# Shaping a minibinder against the anthranilate 1,2-dioxygenase small subunit

The target is the small subunit of anthranilate 1,2-dioxygenase from Alphaproteobacteria: MSRETKPSLDVGLKDVTGALQRATSPAVRDARYAVEAFNAIYCAVLDDGDLEDWPEFFTEDGFYNIVSRENYDHGLPVGLVYCEGKNMMKDRAMAIAKTSMFGPRYLRHFMTNTRILGIDDTGTIRSETNFILIEVLAELPEGRLHMAGRMQDIFETQGNGSLLLKSRIAIYDTLLVHNALVLPV

The starting binder has 93 residues: GDFDPDLIFDLDEKEPSKLTIENLKIIQELALKVMRVPSSGIEEDDEIVIFTFSIYLKGKTVLQPEIIIPTNKPKFRKAFLDFVKKVREIVKR

Predicted complex (target, then binder):
Amino acid sequence: MSRETKPSLDVGLKDVTGALQRATSPAVRDARYAVEAFNAIYCAVLDDGDLEDWPEFFTEDGFYNIVSRENYDHGLPVGLVYCEGKNMMKDRAMAIAKTSMFGPRYLRHFMTNTRILGIDDTGTIRSETNFILIEVLAELPEGRLHMAGRMQDIFETQGNGSLLLKSRIAIYDTLLVHNALVLPV
Amino acid sequence: GDFDPDLIFDLDEKEPSKLTIENLKIIQELALKVMRVPSSGIEEDDEIVIFTFSIYLKGKTVLQPEIIIPTNKPKFRKAFLDFVKKVREIVKR
């Protein structure tokens, strides 16, 4: 059975007053705190930790996609990085570790402006978060904007109360992406 | 060679593009087929090529997935070669 891989979200922008009121509810505050805490740990692992841990942020049937805004808007599902299920994520993490094509570099992920778009009765949380990724190459030490966009996320709450990603779709606005293997965002 | 790391099409805007939305959907389904060939996982001793498939329309990227190919595994080899052949037939460049 095919997964829903491109959620279309009504983010409530047609009714700003309603969106502002909904943002203050205790359930939305709790969900935003948990999502922001998850994202902080996620960014730390990608920036400073072991990439082998990246798949552990996802459910077994998790979905991950890095896709351009234009492809997303046209309903074209294949992005720059496309993973159906945790095994494909493990394959990508392994492939990155085996390749020596990347020169030395530092990455810094920033995720901010998290909005909770929905919480259902099973504890599933839908959110949208802006992201930017700064890259510092050895030969370009001042660093540069590598990618910027938004994350459309579906989280599942586990039995112990922690979150895992059921789906992360990174929709990037930056027009030029190099032909190099893209690290997870 | 069939295992070169890049397959790039840079289309001229002066000629009508043969890449309609429908043809792009077909190419995307072909790419998914390659990526879904049995997910037994990549092993430590596999020989891997990271293949970049890129379609550009003058100044704009239309499609650019990165496909991981364990070249020592026959299922992936066959699926990849079939994919390249079919995409070339669609694009003819």

The binder's first helix lies across target Leu76, Val78 and Tyr82. Its third strand pairs with the backbone of target Leu80, while a loop and its second strand meet the target helix bearing Asp91, Ala95 and Lys98.

Every structure and outcome here is predicted, and none comes from measurement. Each trial mutates the best design so far, called the parent sequence, and is compared with it.

## Leu24 to Phe, Lys25 to Ser, Gln28 to Met

What do these three mutations in the first helix do? Predicted affinity decreases sharply. In the parent sequence, Leu24 and Gln28 rest against target Leu76, and Gln28 hydrogen-bonds to the backbone of target Val78. Methionine lacks glutamine's amide, but the mutant cannot be placed reliably, so the cause is uncertain.

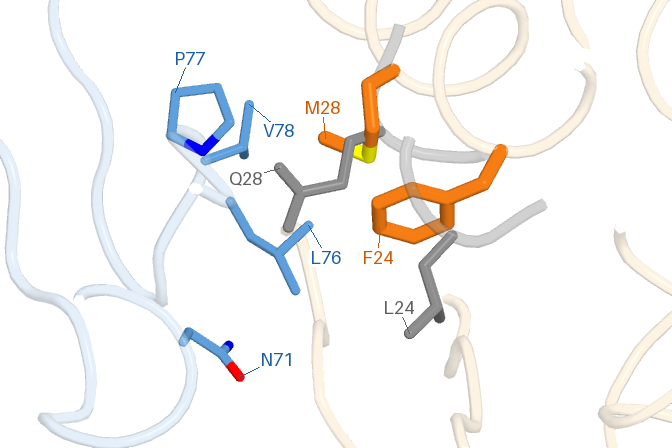
Gln28 to Met and Leu24 to Phe near target Leu76 and Val78, with old side chains gray, new ones orange and target residues blue. Throughout, dashed lines are the polar contacts of just the one model drawn; the discussion ignores those that don't recur across predictions.

## Lys25 to Gln, Arg36 to Ser, Ile68 to Met

How does a less positive helix fare alongside a strand methionine? Predicted affinity decreases, and no dependable binding arrangement emerges. Serine cannot reproduce the salt bridge from Arg36 to target Glu84, and methionine may fit differently where Ile68 meets target Arg92 and Ala95.

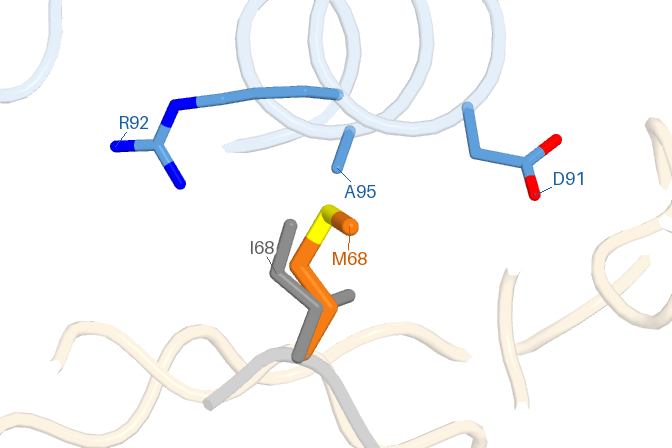
Ile68 to Met beside target Asp91, Arg92 and Ala95.

## Lys25 to Leu, Leu32 to Gln, Arg36 to Ala

What follows from rearranging the helix's polar and nonpolar residues? The result is a decrease in predicted affinity, with the binder's placement uncertain. Glutamine may be too polar for target Val78 and Tyr82, which Leu32 covers, and alanine offers target Glu84 no charge.

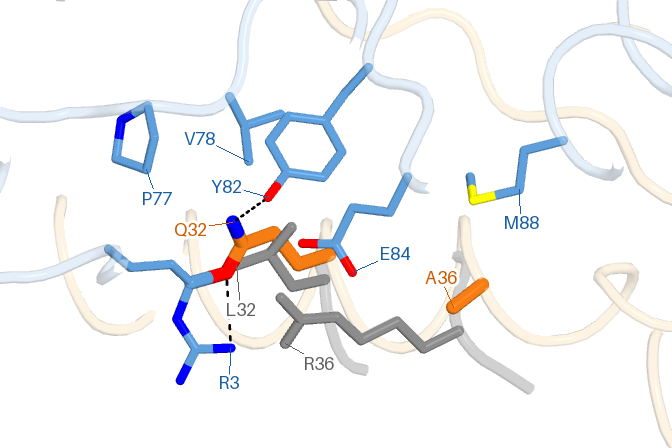
Leu32 to Gln and Arg36 to Ala near target Val78, Tyr82 and Glu84.

## Asp6 to Gly, Leu24 to Ala, Gln28 to Asp

How do three smaller residues compare? With them, predicted affinity decreases. Asp28 retains a hydrogen bond to target Val78, and position 6 has no lasting contact either way. Ala24 largely loses leucine's hold on target Leu76, a plausible cost even though binder Lys25 now leans there.

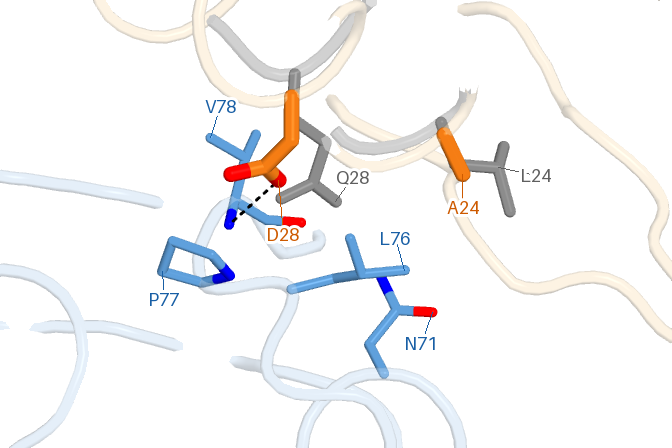
Gln28 to Asp and Leu24 to Ala beside target Leu76, Pro77 and Val78.

## Leu32 to His, Gly41 to Tyr

What happens with new rings in the helix and loop? Predicted affinity decreases steeply, and the modelled complex is unreliable. Histidine may suit target Val78 and Tyr82 less than leucine does, or tyrosine may crowd the loop where Gly41 grazes target Asp91.

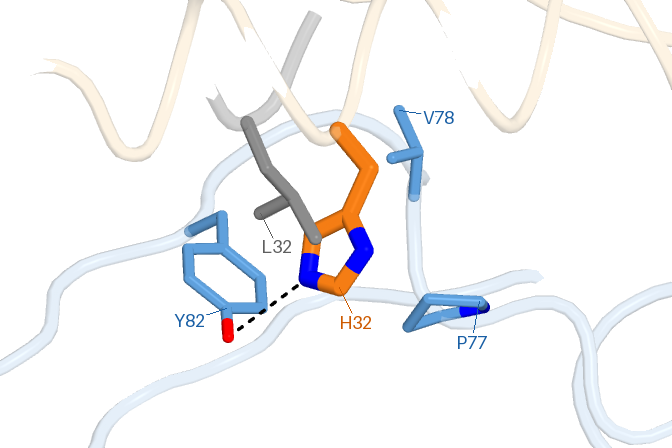
Leu32 to His near target Pro77, Val78 and Tyr82.

## Ile21 to Met, Ser39 to Thr, Ser54 to Asp

What comes of mutating helix, loop and second strand together? Predicted affinity holds roughly level, so the parent sequence stays. Met21 reaches target His74 and Thr39 hydrogen-bonds to target Asp91, but binder Pro65 loses its packing against target Val78. The gains and loss may cancel.

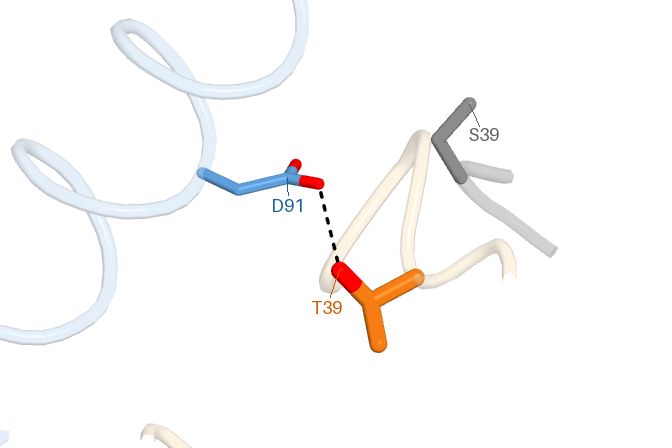
Ser39 to Thr beside target Asp91, with the old binder overlaid on the new pose.

## Leu32 to Tyr, Ile68 to Tyr

How do tyrosines perform in place of two aliphatic residues? They decrease predicted affinity. Both keep their old partners, while Tyr32 adds target Arg3 and a hydrogen bond to target Glu84, and Tyr68 adds target Asp91. Binder Pro65 slips off target Val78, but the contacts do not clearly explain the result.

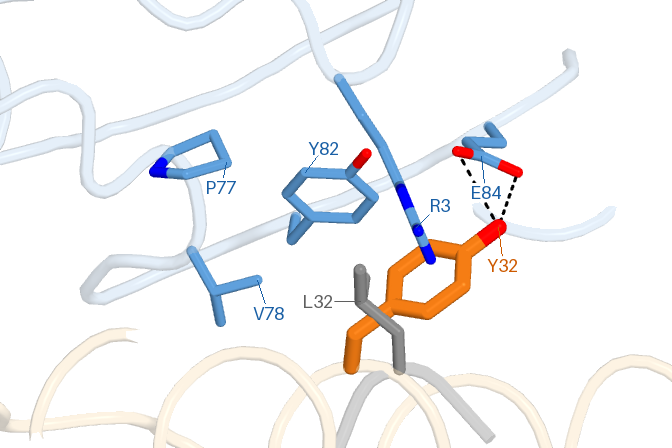
Leu32 to Tyr among target Arg3, Val78, Tyr82 and Glu84.

## Asp6 to Ala, Met35 to Lys, Glu44 to Tyr

Where does a more positive binder lead? Predicted affinity decreases. Tyr44 preserves the loop's backbone bond to target Lys98, and Ala6 only brushes target Thr99. Lys35 still lies against target Tyr82, but may pay for bringing a charge where methionine is nonpolar.

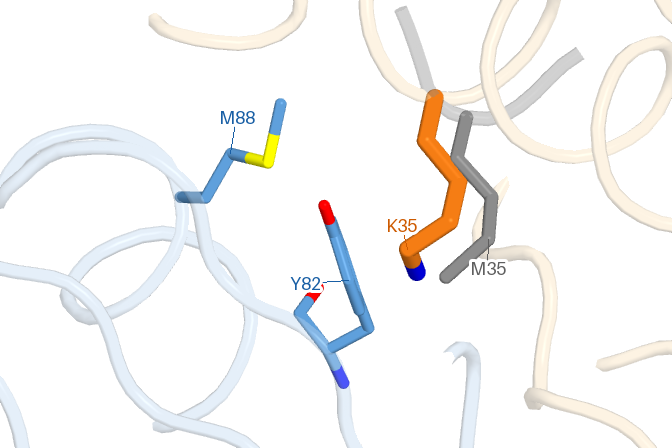
Met35 to Lys beside target Tyr82 and Met88.

## Asp4 to Phe, Pro65 to Thr

What do a loop phenylalanine and a third-strand threonine bring? Predicted affinity increases, and both enter the parent sequence. Thr65 keeps proline's contact with target Val78 and hydrogen-bonds to the backbone of target Gly79, while binder Gln64 gains a backbone bond with target Leu80. Threonine suits strands better than proline, and Phe4 has no steady contact, so improved pairing is the likely reason, though neither mutation is tested alone.

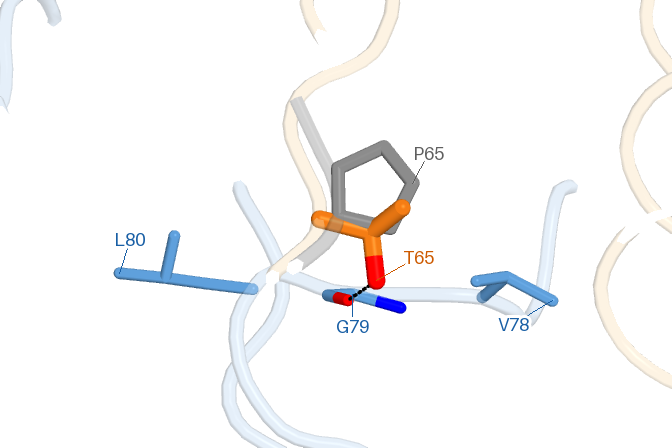
Pro65 to Thr alongside target Val78, Gly79 and Leu80.

## Lys25 to Ser, Met35 to Tyr, Gln64 to Asp

How do two helix mutations combine with an acid in the strand? Together they decrease predicted affinity. Tyr35 still meets target Tyr82 and Asp64 still pairs with target Leu80, so the mutated residues' contacts explain little. Binder Glu66 loses a hydrogen bond to the backbone of target Leu181, which may contribute.

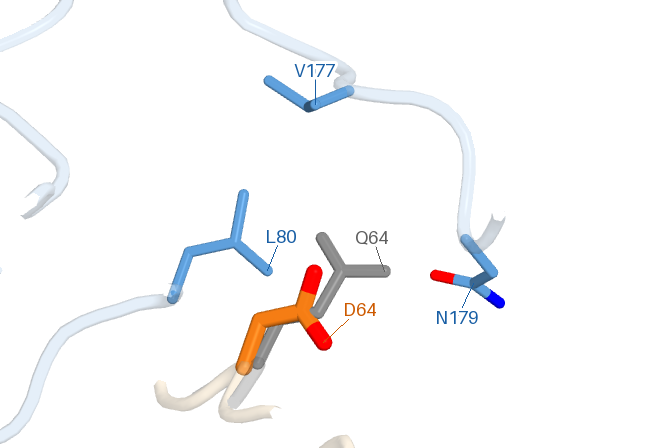
Gln64 to Asp near target Leu80, Val177 and Asn179.

## Glu44 to Asp, Ile50 to Val

Does trimming a carbon from each side chain matter? Predicted affinity is about unchanged, and neither mutation is kept. Asp44 holds target Lys98 through its backbone, as glutamate does, though packing with target Met94 goes. In the second strand, Val50 trades target Ala95 and Phe102 for target Leu181, apparently an even exchange.

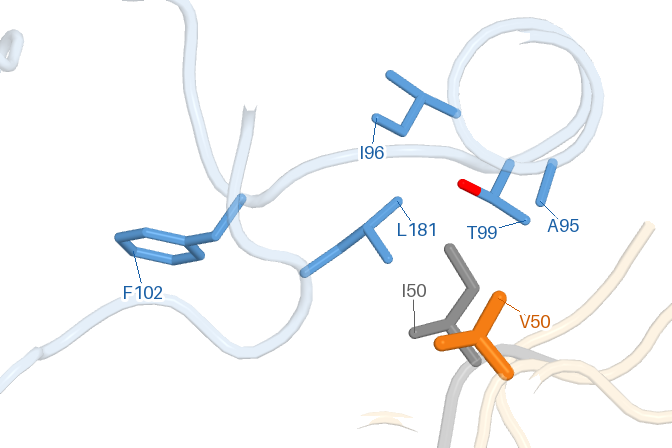
Ile50 to Val near target Ala95, Phe102 and Leu181.

## Arg36 to Glu, Ile48 to Met

What does a helix charge reversal do alongside a longer strand residue? It brings a decrease in predicted affinity. The salt bridge to target Glu84 disappears, and the two acids may repel. Met48 keeps target Ala95 and Lys98 and adds target Met94, making position 36 the likelier cause.

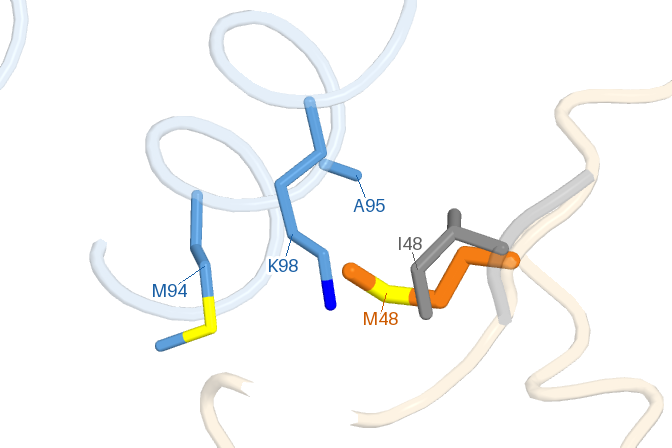
Ile48 to Met against target Met94, Ala95 and Lys98.

## Lys25 to Glu, Gly41 to Asp, Glu66 to Pro

How does the binder respond to two new acids and a strand proline? Its predicted affinity decreases. Pro66 has no backbone NH, and both it and binder Gln64 lose their backbone bonds to target Leu80. The salt bridge to target Arg92 also goes. Broken pairing probably outweighs the contacts gained at target Val78 and Tyr82.

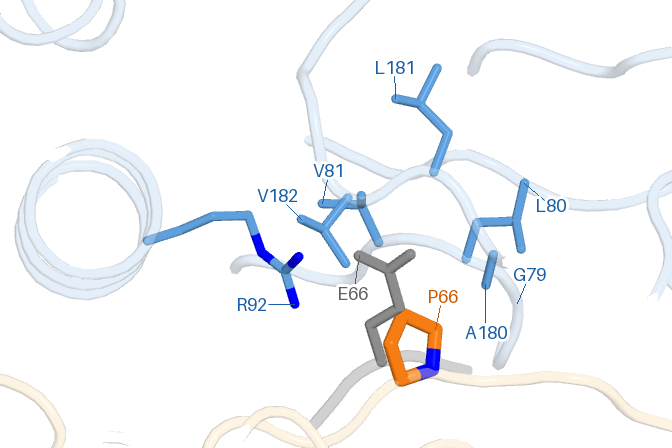
Glu66 to Pro near target Leu80, Arg92 and Leu181.

## Gln28 to Lys, Glu66 to His

What about lysine in the helix and histidine in the strand? There is a large decrease in predicted affinity. Lys28 gives up target Leu76 and the hydrogen bond to target Val78. His66 preserves pairing with target Leu80 but loses the salt bridge to target Arg92. Either mutation could be responsible.

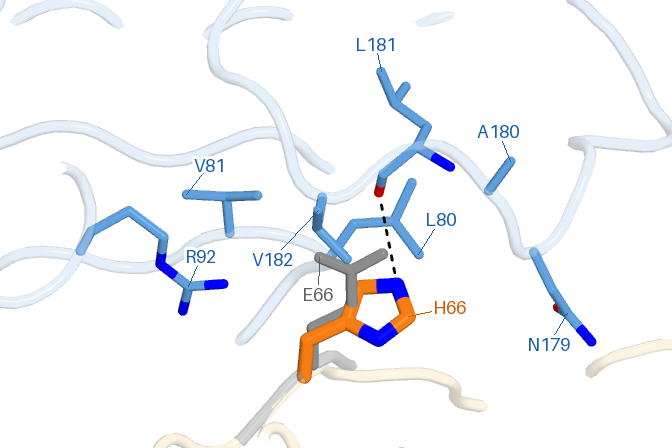
Glu66 to His near target Leu80, Arg92 and Val182.

## Gln28 to Ser, Val62 to Lys, Glu66 to Gln

How do serine and glutamine fare at those positions, joined by a strand lysine? Predicted affinity increases, and all three are carried forward. Lys62 keeps valine's backbone bond to target Asn71 and adds a salt bridge to target Glu70, a possible source of the gain. Ser28 sits against target Pro77 and Val78, Gln66 stays paired with target Leu80, and binder Lys25 gains a bond to the backbone of target His74.

The hydrogen bond to target Val78 and salt bridge to target Arg92 vanish here too, so neither appears essential.

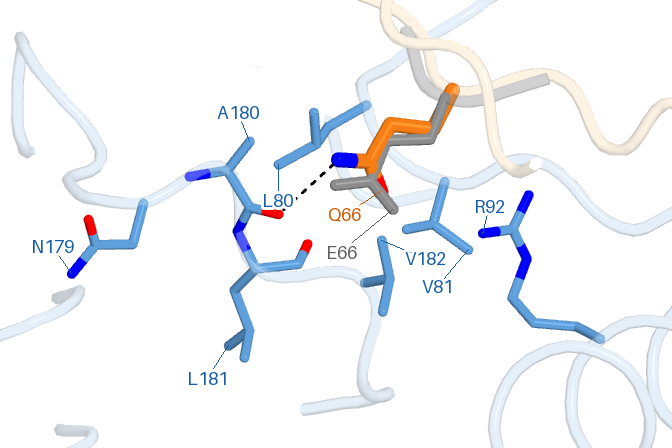
Glu66 to Gln near target Leu80, Arg92 and Val182.

## Leu32 to Ala, Leu63 to Ser

What results from shrinking a helix leucine and a strand leucine? Predicted affinity decreases. Ala32 retains target Tyr82 but no longer reaches target Pro77 or Val78. Because Leu63 only skims the target, lost packing at position 32 seems the stronger explanation.

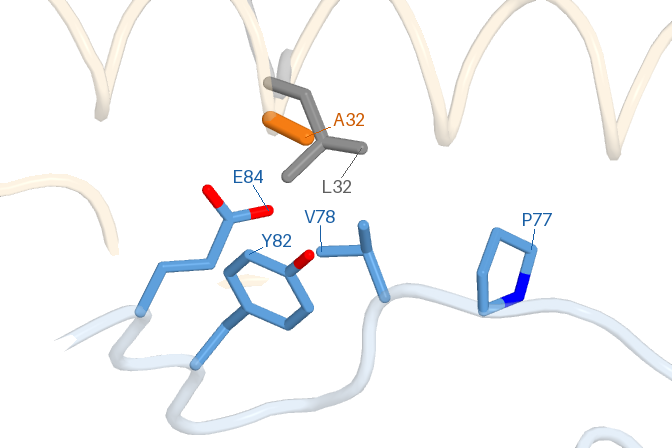
Leu32 to Ala beside target Pro77, Val78 and Tyr82.

## Lys25 to Arg, Glu44 to Asp

Do two charge-preserving mutations make a difference? Predicted affinity stays much the same, and the parent sequence is retained. Arg25 bonds to the backbone of target Gly75 as well as His74, with no evident benefit. Asp44 again keeps the backbone bond to target Lys98.

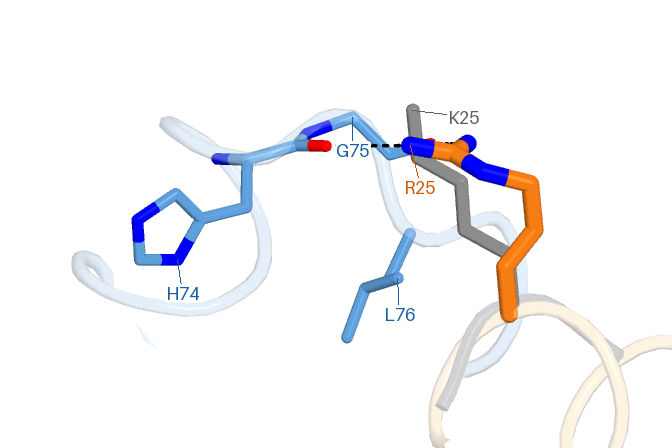
Lys25 to Arg beside target His74, Gly75 and Leu76.

## Leu30 to Glu, Leu32 to Ile, Lys60 to Arg

What is the effect of replacing two helix leucines and a strand lysine? Predicted affinity increases, giving a new parent sequence. Like leucine, Ile32 covers target Pro77, Val78 and Tyr82, while Glu30 and Arg60 make no lasting contact. Binder Phe4 and Ile50 gain packing against target Leu181, as some against target Val182 and Glu84 is lost. These shifts single out no one mutation.

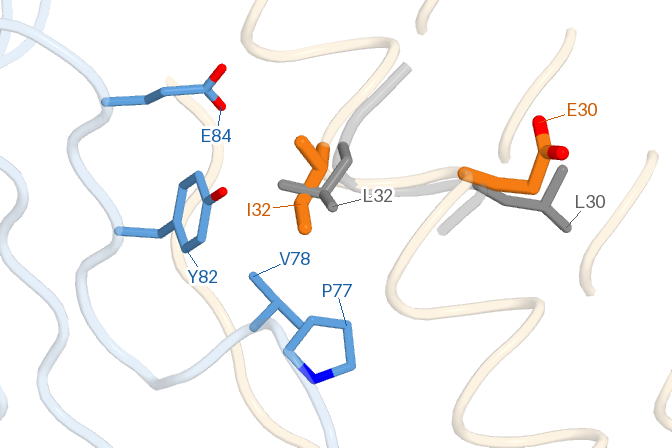
Leu32 to Ile and Leu30 to Glu, with target Pro77, Val78 and Tyr82.

## The resulting design

The best design carries Asp4 to Phe, Gln28 to Ser, Leu30 to Glu, Leu32 to Ile, Lys60 to Arg, Val62 to Lys, Pro65 to Thr and Glu66 to Gln. Its predicted affinity is far above the starting binder's, and its interface is modelled with confidence.

Its sequence is: GDFFPDLIFDLDEKEPSKLTIENLKIISEEAIKVMRVPSSGIEEDDEIVIFTFSIYLKGRTKLQTQIIIPTNKPKFRKAFLDFVKKVREIVKR

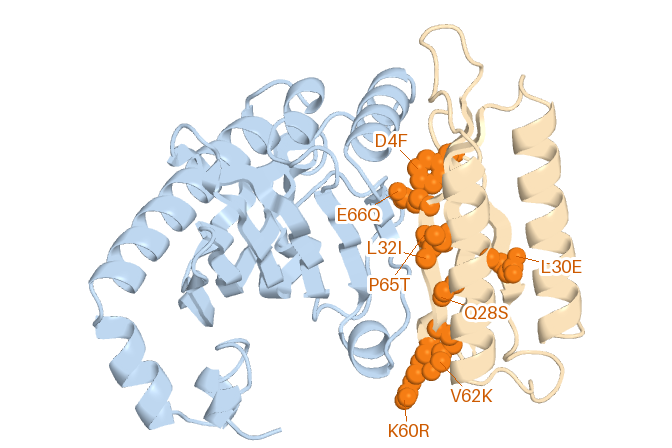
The final complex, with the target pale blue, the binder pale orange and side chains that differ from the start as orange spheres.

## What this target wants from a binder

The predictions favor a third strand that pairs with target Leu80 through binder positions 64 and 66, with threonine between them. Glutamine serves at both, and lysine at binder position 62 complements target Glu70.

On the binder's helix, they favor nonpolar Leu24 and Met35, leucine or isoleucine at 32, and Arg36 opposite target Glu84. A small serine is accommodated at 28. Aliphatic residues at binder positions 48, 50 and 68 cover the helix around target Ala95, while the binder's loop holds target Asp91 and Lys98 through its backbone.

Designs lose predicted affinity when they include proline or histidine at 66, a tiny, polar or aromatic residue at 32, or a replacement for Arg36. Since every trial combines mutations, these preferences remain inferences, and extra contacts alone do not ensure higher predicted affinity.